The target is a reverse transcriptase-like protein from the Terrabacteria group.

Target sequence: MKPLEVFTSTAFRDRKAGVGIVIRSSGQTVRVVRRPVGAHSRAEAAYRALLHGVWKARGTGARQIRVYSDNPDIVDQLTGRSEVPAELVGLYLQTRAILNAYRWSAVEHLPRERNAEAALAAFEALDQEASEPDLEMDDLDTLPLFSTSSTTR

Starting minibinder sequence: SIEEIRRLLEFIDELIEEYQRIVRASPAGSREGRRARRKLANLRRLKRAANRYLRWLQRQQRRQRRRRRRQ

Predicted complex (target, then binder):
Amino acid sequence: MKPLEVFTSTAFRDRKAGVGIVIRSSGQTVRVVRRPVGAHSRAEAAYRALLHGVWKARGTGARQIRVYSDNPDIVDQLTGRSEVPAELVGLYLQTRAILNAYRWSAVEHLPRERNAEAALAAFEALDQEASEPDLEMDDLDTLPLFSTSSTTR
Amino acid sequence: SIEEIRRLLEFIDELIEEYQRIVRASPAGSREGRRARRKLANLRRLKRAANRYLRWLQRQQRRQRRRRRRQ
């Protein structure tokens, strides 16, 4: 069985970000997410996009996941090739915990020019008002699966 | 934030309990049991890291409160 593919990208401007997520199953796009978020940096936005993507993908029931980001720095951090800056450790730990819930997972870099669908979704989301930007915003608590505290679905 | 990490710790504890149940229900030496033990080990490492990070965040909050009082 092929892993579910999750493509993530961001568009960032003045502490606002658009998150673009494309979920593909066997080469077919089954979901596109366009989500405005608050973020203090491009790196924070990229983590939030990836985090939201791996969380949303659990709703499909997939047990194997391959996650793409067009931010090479967070991929290096998540794969152990570089240190995680202190301000990103919280997002890093949340992401690692969710990835651990999959039977198999991988995090890979995909250049933005080969990530166009997710990048377009991110750009479209950027024009939407962020719901409530703050310095340490993390919407794990607002994700449906975390809010219900169940992980058996 | 501090609250987000506390909720992360709750999530990790729920996963630990789930994998403990899987280990208990798995035949000795089974592939499923071995996988669940690896997942538990990872979660315990993540829990320790999350606790360390929570302590660091609490120290930063106290430092920020002291700086605001002095200004």

All structures and binding effects described here are predicted by computation, not measured.

## Candidate 1: L15I

Flag on L15I: probably no change in predicted affinity. Position 15, on the binder's first helix, rests against target A101 as either leucine or isoleucine. Binder K39 and Y53 lose hydrogen bonds to target N100 and A86, respectively, at no evident cost. The starting design remains the running best.

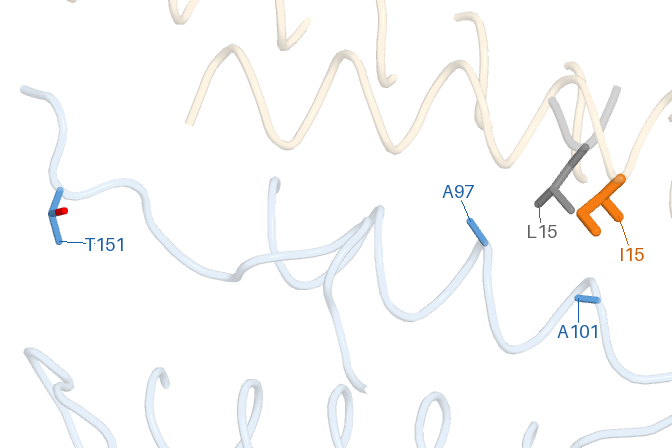
L15I with target A97, A101 and T151, showing the old side chain in gray, the new one in orange and target residues in blue. These views use one predicted model apiece and draw its polar contacts as dashes; the text counts only contacts that most of the models share.

## Candidate 2: E4A/F11M/E14S

Were the binder to take on E4A/F11M/E14S, the predicted result would be a loss of binding. Of these first-helix residues, only F11 is well engaged, lying against target W55, A97 and I98. Methionine merely grazes target A97 and L143. Losing an aromatic ring from a hydrophobic patch is the likeliest cause, though the edits are not tested separately.

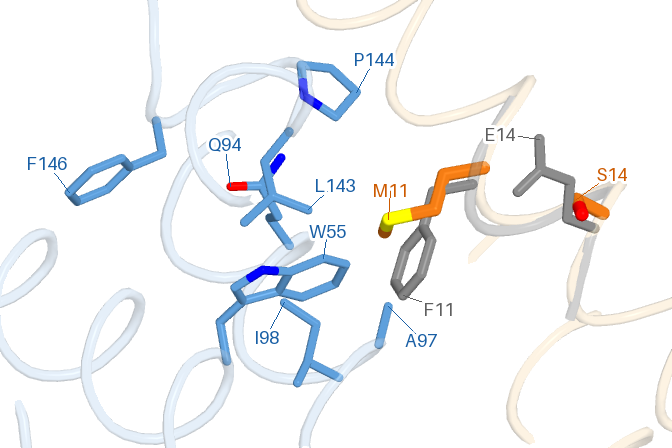
F11M and E14S with target residues including W55, A97, I98 and L143.

## Candidate 3: S1T/R7Y/L8A

If you make S1T/R7Y/L8A, predicted binding goes down sharply. The variant cannot be placed reliably on the target, so its contacts are unknown. Beforehand, binder S1 and R7 have no lasting partners, while L8 sits against target L93 and Q94. That makes the shortened leucine the leading suspect.

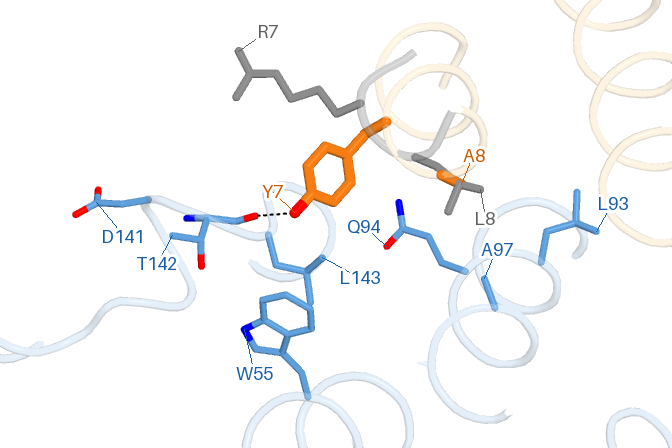
L8A and R7Y with target residues including W55, L93, Q94 and A97.

## Candidate 4: R7I/R35K/L43K

Against the target, the R7I/R35K/L43K variant is predicted to perform far worse than the running best. On the binder's second helix, R35 originally lies against the similarly charged target R103, and L43 against target N100. The lysines keep one positive charge and add another in this region, which may be unfavorable, but there is no trustworthy bound structure to confirm it.

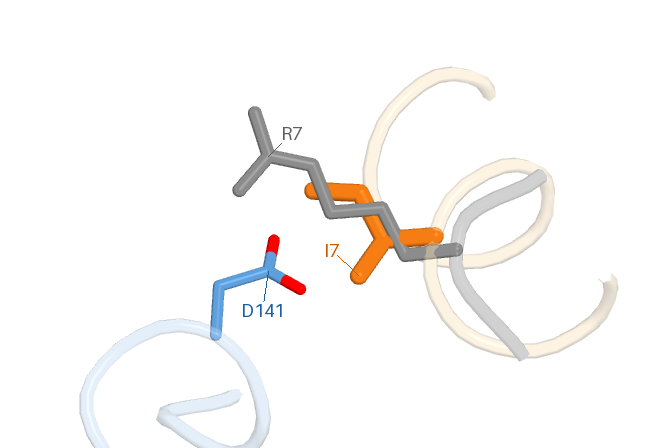
R7I with target D141, the variant overlaid on the earlier design's pose.

## Candidate 5: L43D

Predicted affinity after L43D: improved. Leucine on the second helix only leans on target N100, whereas aspartate forms a hydrogen bond with it. Binder K39 also gains contact with target R103. A carboxylate can accept a hydrogen bond from asparagine's amide, so this single edit probably helps by giving a polar residue a polar partner. L43D is carried forward in the new running best.

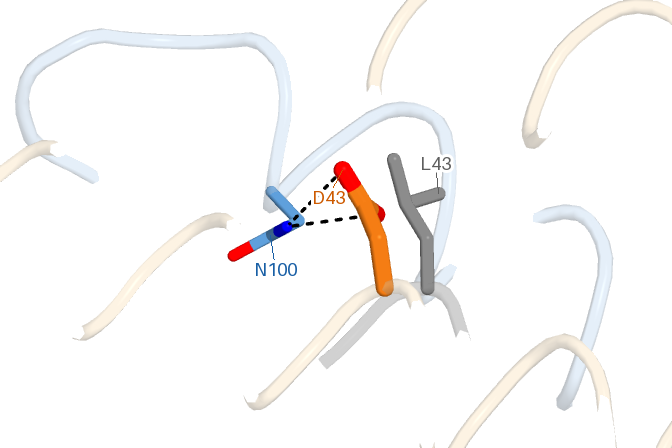
L43D with target N100.

## Candidate 6: E3D/E4L/F11L

Flag on E3D/E4L/F11L: a large predicted loss of affinity. In the running best, E3 has no stable contact and E4 only skims the target, but F11 nestles among target W55, R58, A97, I98 and L145. The variant yields no dependable binding geometry. Leucine may be too small to replace the ring, although the other edits could contribute.

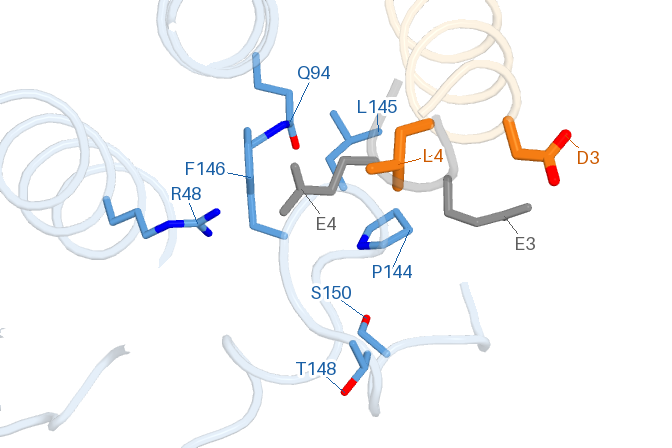
E4L and E3D with target residues including R48, Q94, L145 and F146.

## Candidate 7: E3D/L8A/A49L

Were the binder to take on E3D/L8A/A49L, a large loss of binding would be expected. Alanine at position 8 gives up target L93 and only brushes Q94, and binder N42 loses its hydrogen bond to target N100. Position 3 stays unengaged, while position 49 on the second helix meets target L93 before and after. L8A has again accompanied a steep drop, suggesting that leucine's bulk matters here.

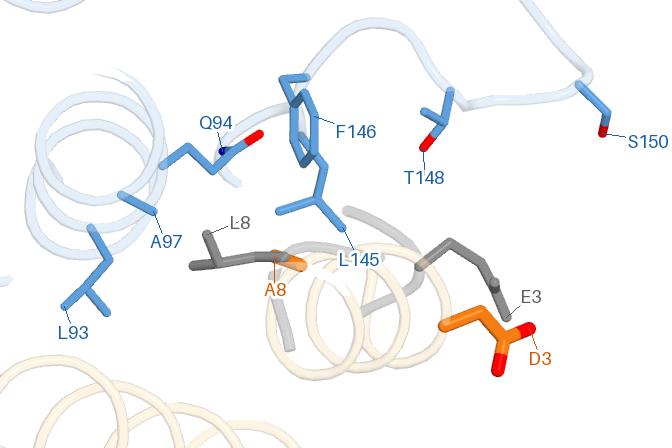
L8A and E3D with target residues including L93, Q94 and A97.

## Candidate 8: R7Y/F11V/A49F

If you make R7Y/F11V/A49F, modelled binding falls steeply, and no reliable complex emerges. Before the edits, binder R7 lightly touches target P144 and S147, F11 covers the patch around target W55, and A49 meets target L93. Valine may underfill that patch, and phenylalanine may crowd L93, but these possibilities cannot be separated.

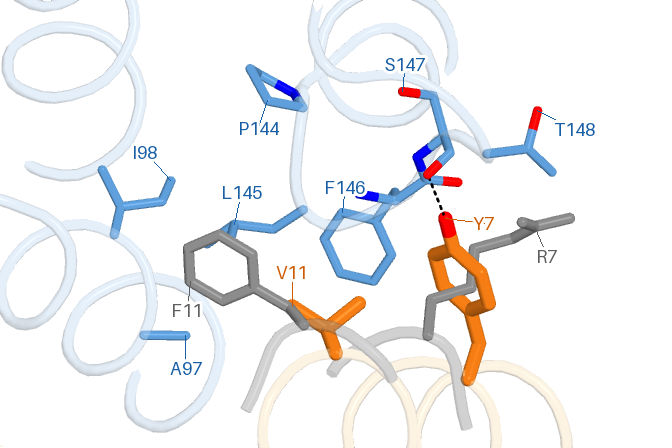
F11V and R7Y with target residues including A97, I98, P144 and L145.

## Candidate 9: I5V

The I5V variant is predicted to perform far worse than the running best. Isoleucine, early in the first helix, makes glancing contact with target G90 and Q94, and the shorter valine has no lasting contact. Reach may matter, but so faint a contact does not explain the size of the drop.

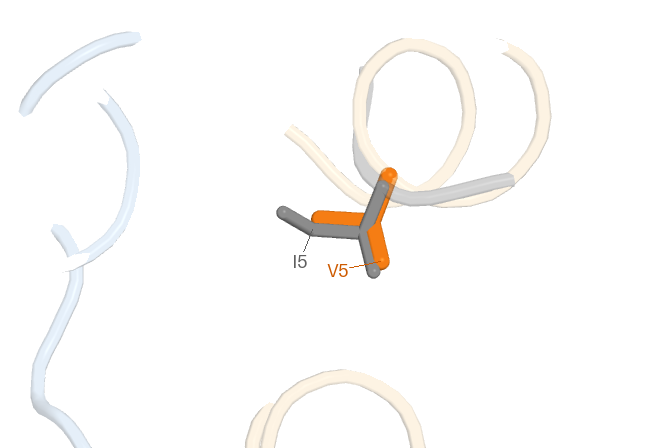
I5V with the old binder overlaid on the new pose and no target residue near enough to draw.

## Candidate 10: Y19I

Computed affinity after Y19I: reduced. This first-helix tyrosine hydrogen-bonds to the backbone of target N100, while isoleucine, shorter and lacking a hydroxyl, finds no partner. The effects spread: binder I12 leaves target A97, binder R35 no longer packs against target R103, and the backbone of binder K39 loses its bond to N100. A new contact between binder Y53 and target L93 apparently does not compensate. The running best still carries only L43D.

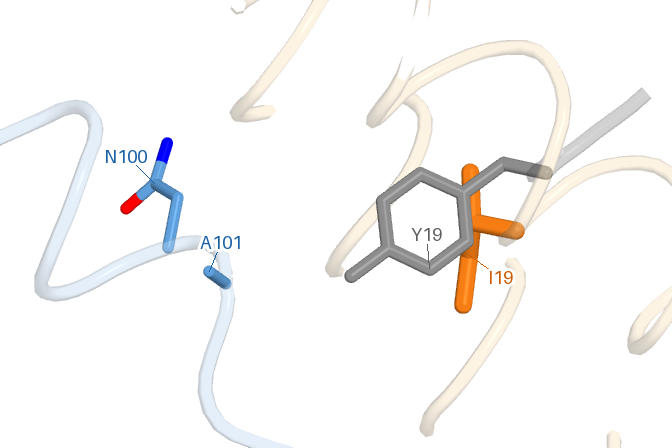
Y19I with target N100 and A101.

## Candidate 11: I5M/Y19W/E32D

Flag on I5M/Y19W/E32D: a predicted affinity gain. Methionine settles against target G90 and Q94, which isoleucine hardly reached. Glycine has no side chain, so a long, flexible partner may suit that spot. Tryptophan trades tyrosine's hydrogen bond for packing against target A101, and position 32 on the second helix has no steady partner in either model.

The results with I5V and Y19I also point to a need for reach at positions 5 and 19, but no single edit can be credited. All three enter the running best.

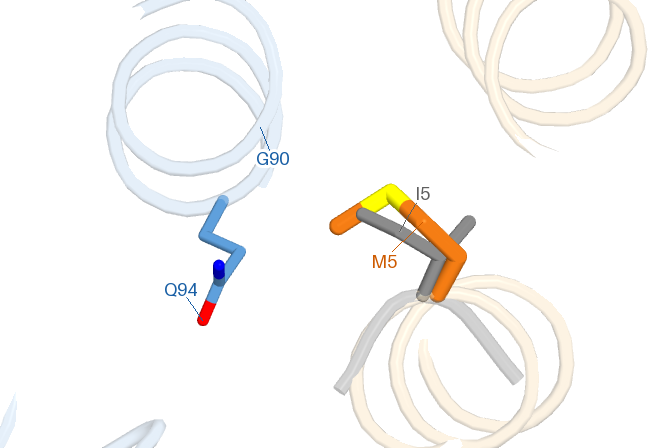
I5M with target G90 and Q94.

## Candidate 12: E4T/L15D/R35N

Were the binder to take on E4T/L15D/R35N, the predicted result would be an improvement in binding. Threonine rests against target Q94, which glutamate only skimmed, and aspartate at position 15 retains contact with target A101. Asparagine at position 35 removes a positive charge beside target R103 and hydrogen-bonds to its backbone.

Elsewhere, binder F11 gains contact with target R58 and A101, and binder W19 with target Y102. Binder K39 and Y53 lose bonds to the target backbone at N100 and A86, and binder A49 loosens from target L93. Relief of charge repulsion is a plausible contributor, though it is not isolated. This variant becomes the running best.

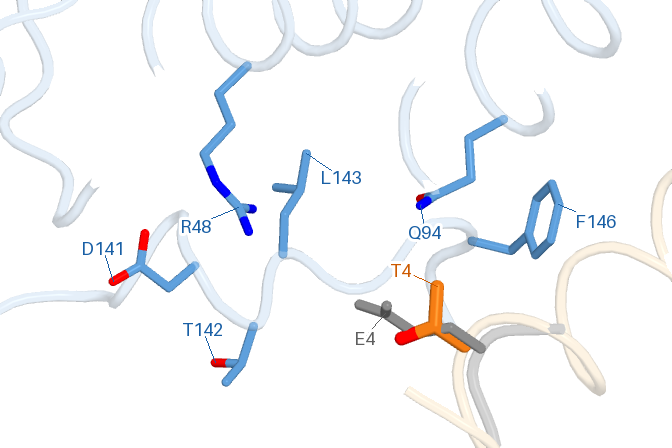
E4T with target residues including R48, Q94 and F146.

## Candidate 13: A25S/R38Q/Y53H

If you make A25S/R38Q/Y53H, predicted binding stays about where it is. Binder positions 25 and 38 are unengaged before and after. On the second helix, histidine keeps tyrosine's contacts with target V89 and L93 but not G90, while binder K39 gains a hydrogen bond to the backbone of target R103. A smaller ring seems tolerable at position 53, but the edits are not kept.

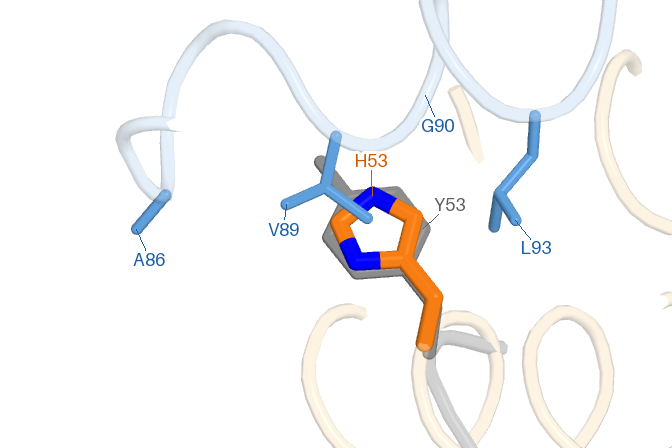
Y53H with target A86, V89, G90 and L93.

## Candidate 14: K39Q

Against the target, the K39Q variant is expected to perform far worse than the running best. This second-helix lysine lies along target N100 and R103 and hydrogen-bonds to the backbone of target Y102. Glutamine keeps only the bond from its own backbone to N100. Binder W19 and N42 also lose packing against target A101 and N100, respectively. Lysine's long hydrocarbon stem and charged tip probably provide a fit that the shorter, neutral glutamine cannot.

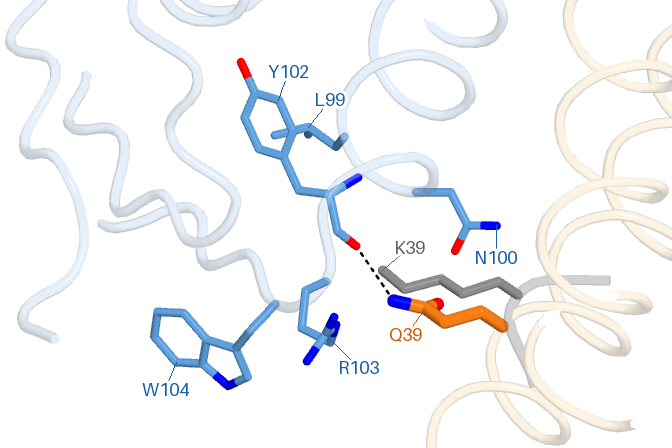
K39Q with target L99, N100, Y102, R103 and W104.

## Candidate 15: D15V/N42E/A49Q

Modelled affinity after D15V/N42E/A49Q: essentially unchanged. Valine keeps the contact with target A101. Glutamate at position 42 exchanges a hydrogen bond to target N100 for a salt bridge with target R96, and glutamine at position 49 sits more fully against target L93. Binder F11 and W19, however, lose contact with A101. Gains and losses may cancel, and the running best stands.

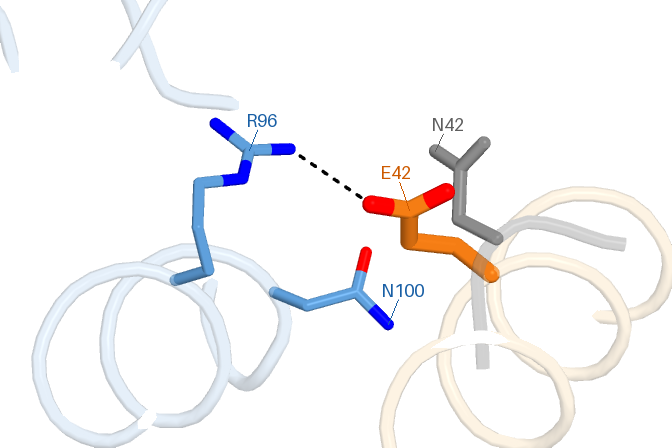
N42E with target R96 and N100.

## Candidate 16: I12H/N42L/D43L

Flag on I12H/N42L/D43L: a large computed loss of affinity, with no credible bound arrangement. In the running best, N42 and D43 both hydrogen-bond to target N100, which leucine side chains cannot do. Histidine also puts a polar ring where binder I12 meets target A97. Either mismatch could contribute. The starting design forms a modelled complex with L43, so that reversal alone is unlikely to explain everything.

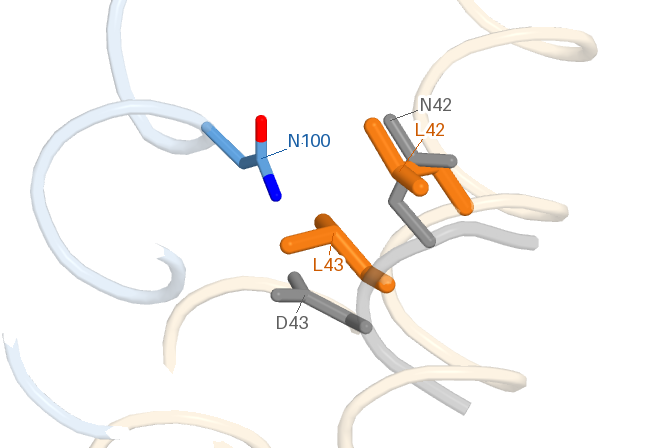
N42L and D43L with target N100.

## Candidate 17: F11P/D32N/Y53S

Were the binder to take on F11P/D32N/Y53S, predicted binding would be much weaker. Proline keeps only target F146 from the broad F11 patch and may distort the first helix. Consistent with that, binder T4, M5 and I12 all lose packing, although binder R7 gains a bond to the backbone of target T142. Binder D32, which in the running best now forms a salt bridge with target R103, loses it as asparagine. Serine at position 53 scarcely reaches target V89 and L93. Each edit removes something, so the blame cannot be assigned to one.

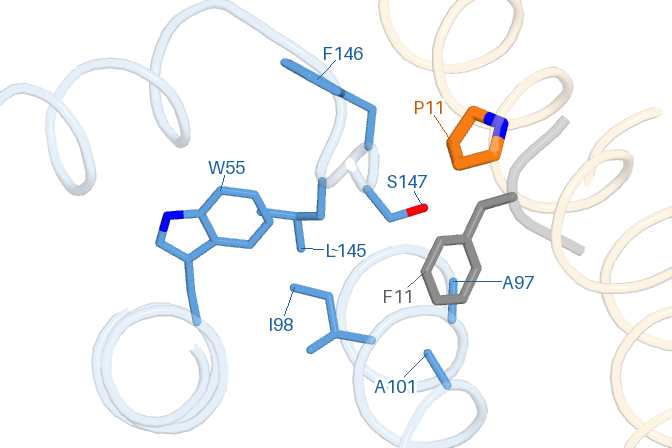
F11P with target residues including W55, A97, I98 and F146.

## The final design

The best design overall is candidate 12, which carries E4T/I5M/L15D/Y19W/E32D/R35N/L43D. It is predicted to bind far better than the starting design, and its interface is modelled with confidence.

Final sequence: SIETMRRLLEFIDEDIEEWQRIVRASPAGSRDGRNARRKLANDRRLKRAANRYLRWLQRQQRRQRRRRRRQ

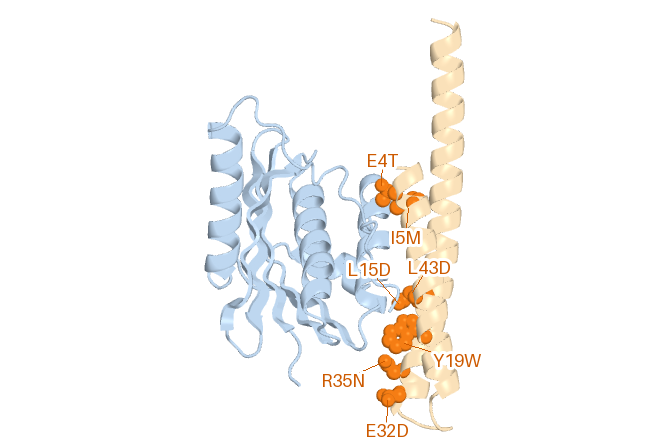
The whole final complex, with the target in pale blue, the binder in pale orange and side chains that differ from the start as orange spheres.

## What this target wants

Along the target helix from V89 to A101, the predictions favor substantial, mostly hydrophobic side chains. The binder's first helix supplies a long M5 at target G90 and Q94, L8 at target L93, I12 at target A97, an aromatic F11 by target W55 and I98, and a large ring at position 19 near target A101. The second helix adds L46 at target R96 and A97, and a ring at position 53 by target V89. Much of this evidence comes from combined edits, and L46 is never varied.

Around target N100 and R103, the predictions favor polar partners. Single edits support lysine at binder position 39 and aspartate at 43. More tentatively, position 42 suits a polar side chain, 35 a neutral hydrogen-bonding one and 32 an acidic one. Binder position 15 accepts varied chemistry.

The predictions argue against shortening binder residues 5, 8, 11, 19 or 39 and, less certainly, against proline in the first helix, leucines at both 42 and 43, or a positive charge at 35 beside target R103.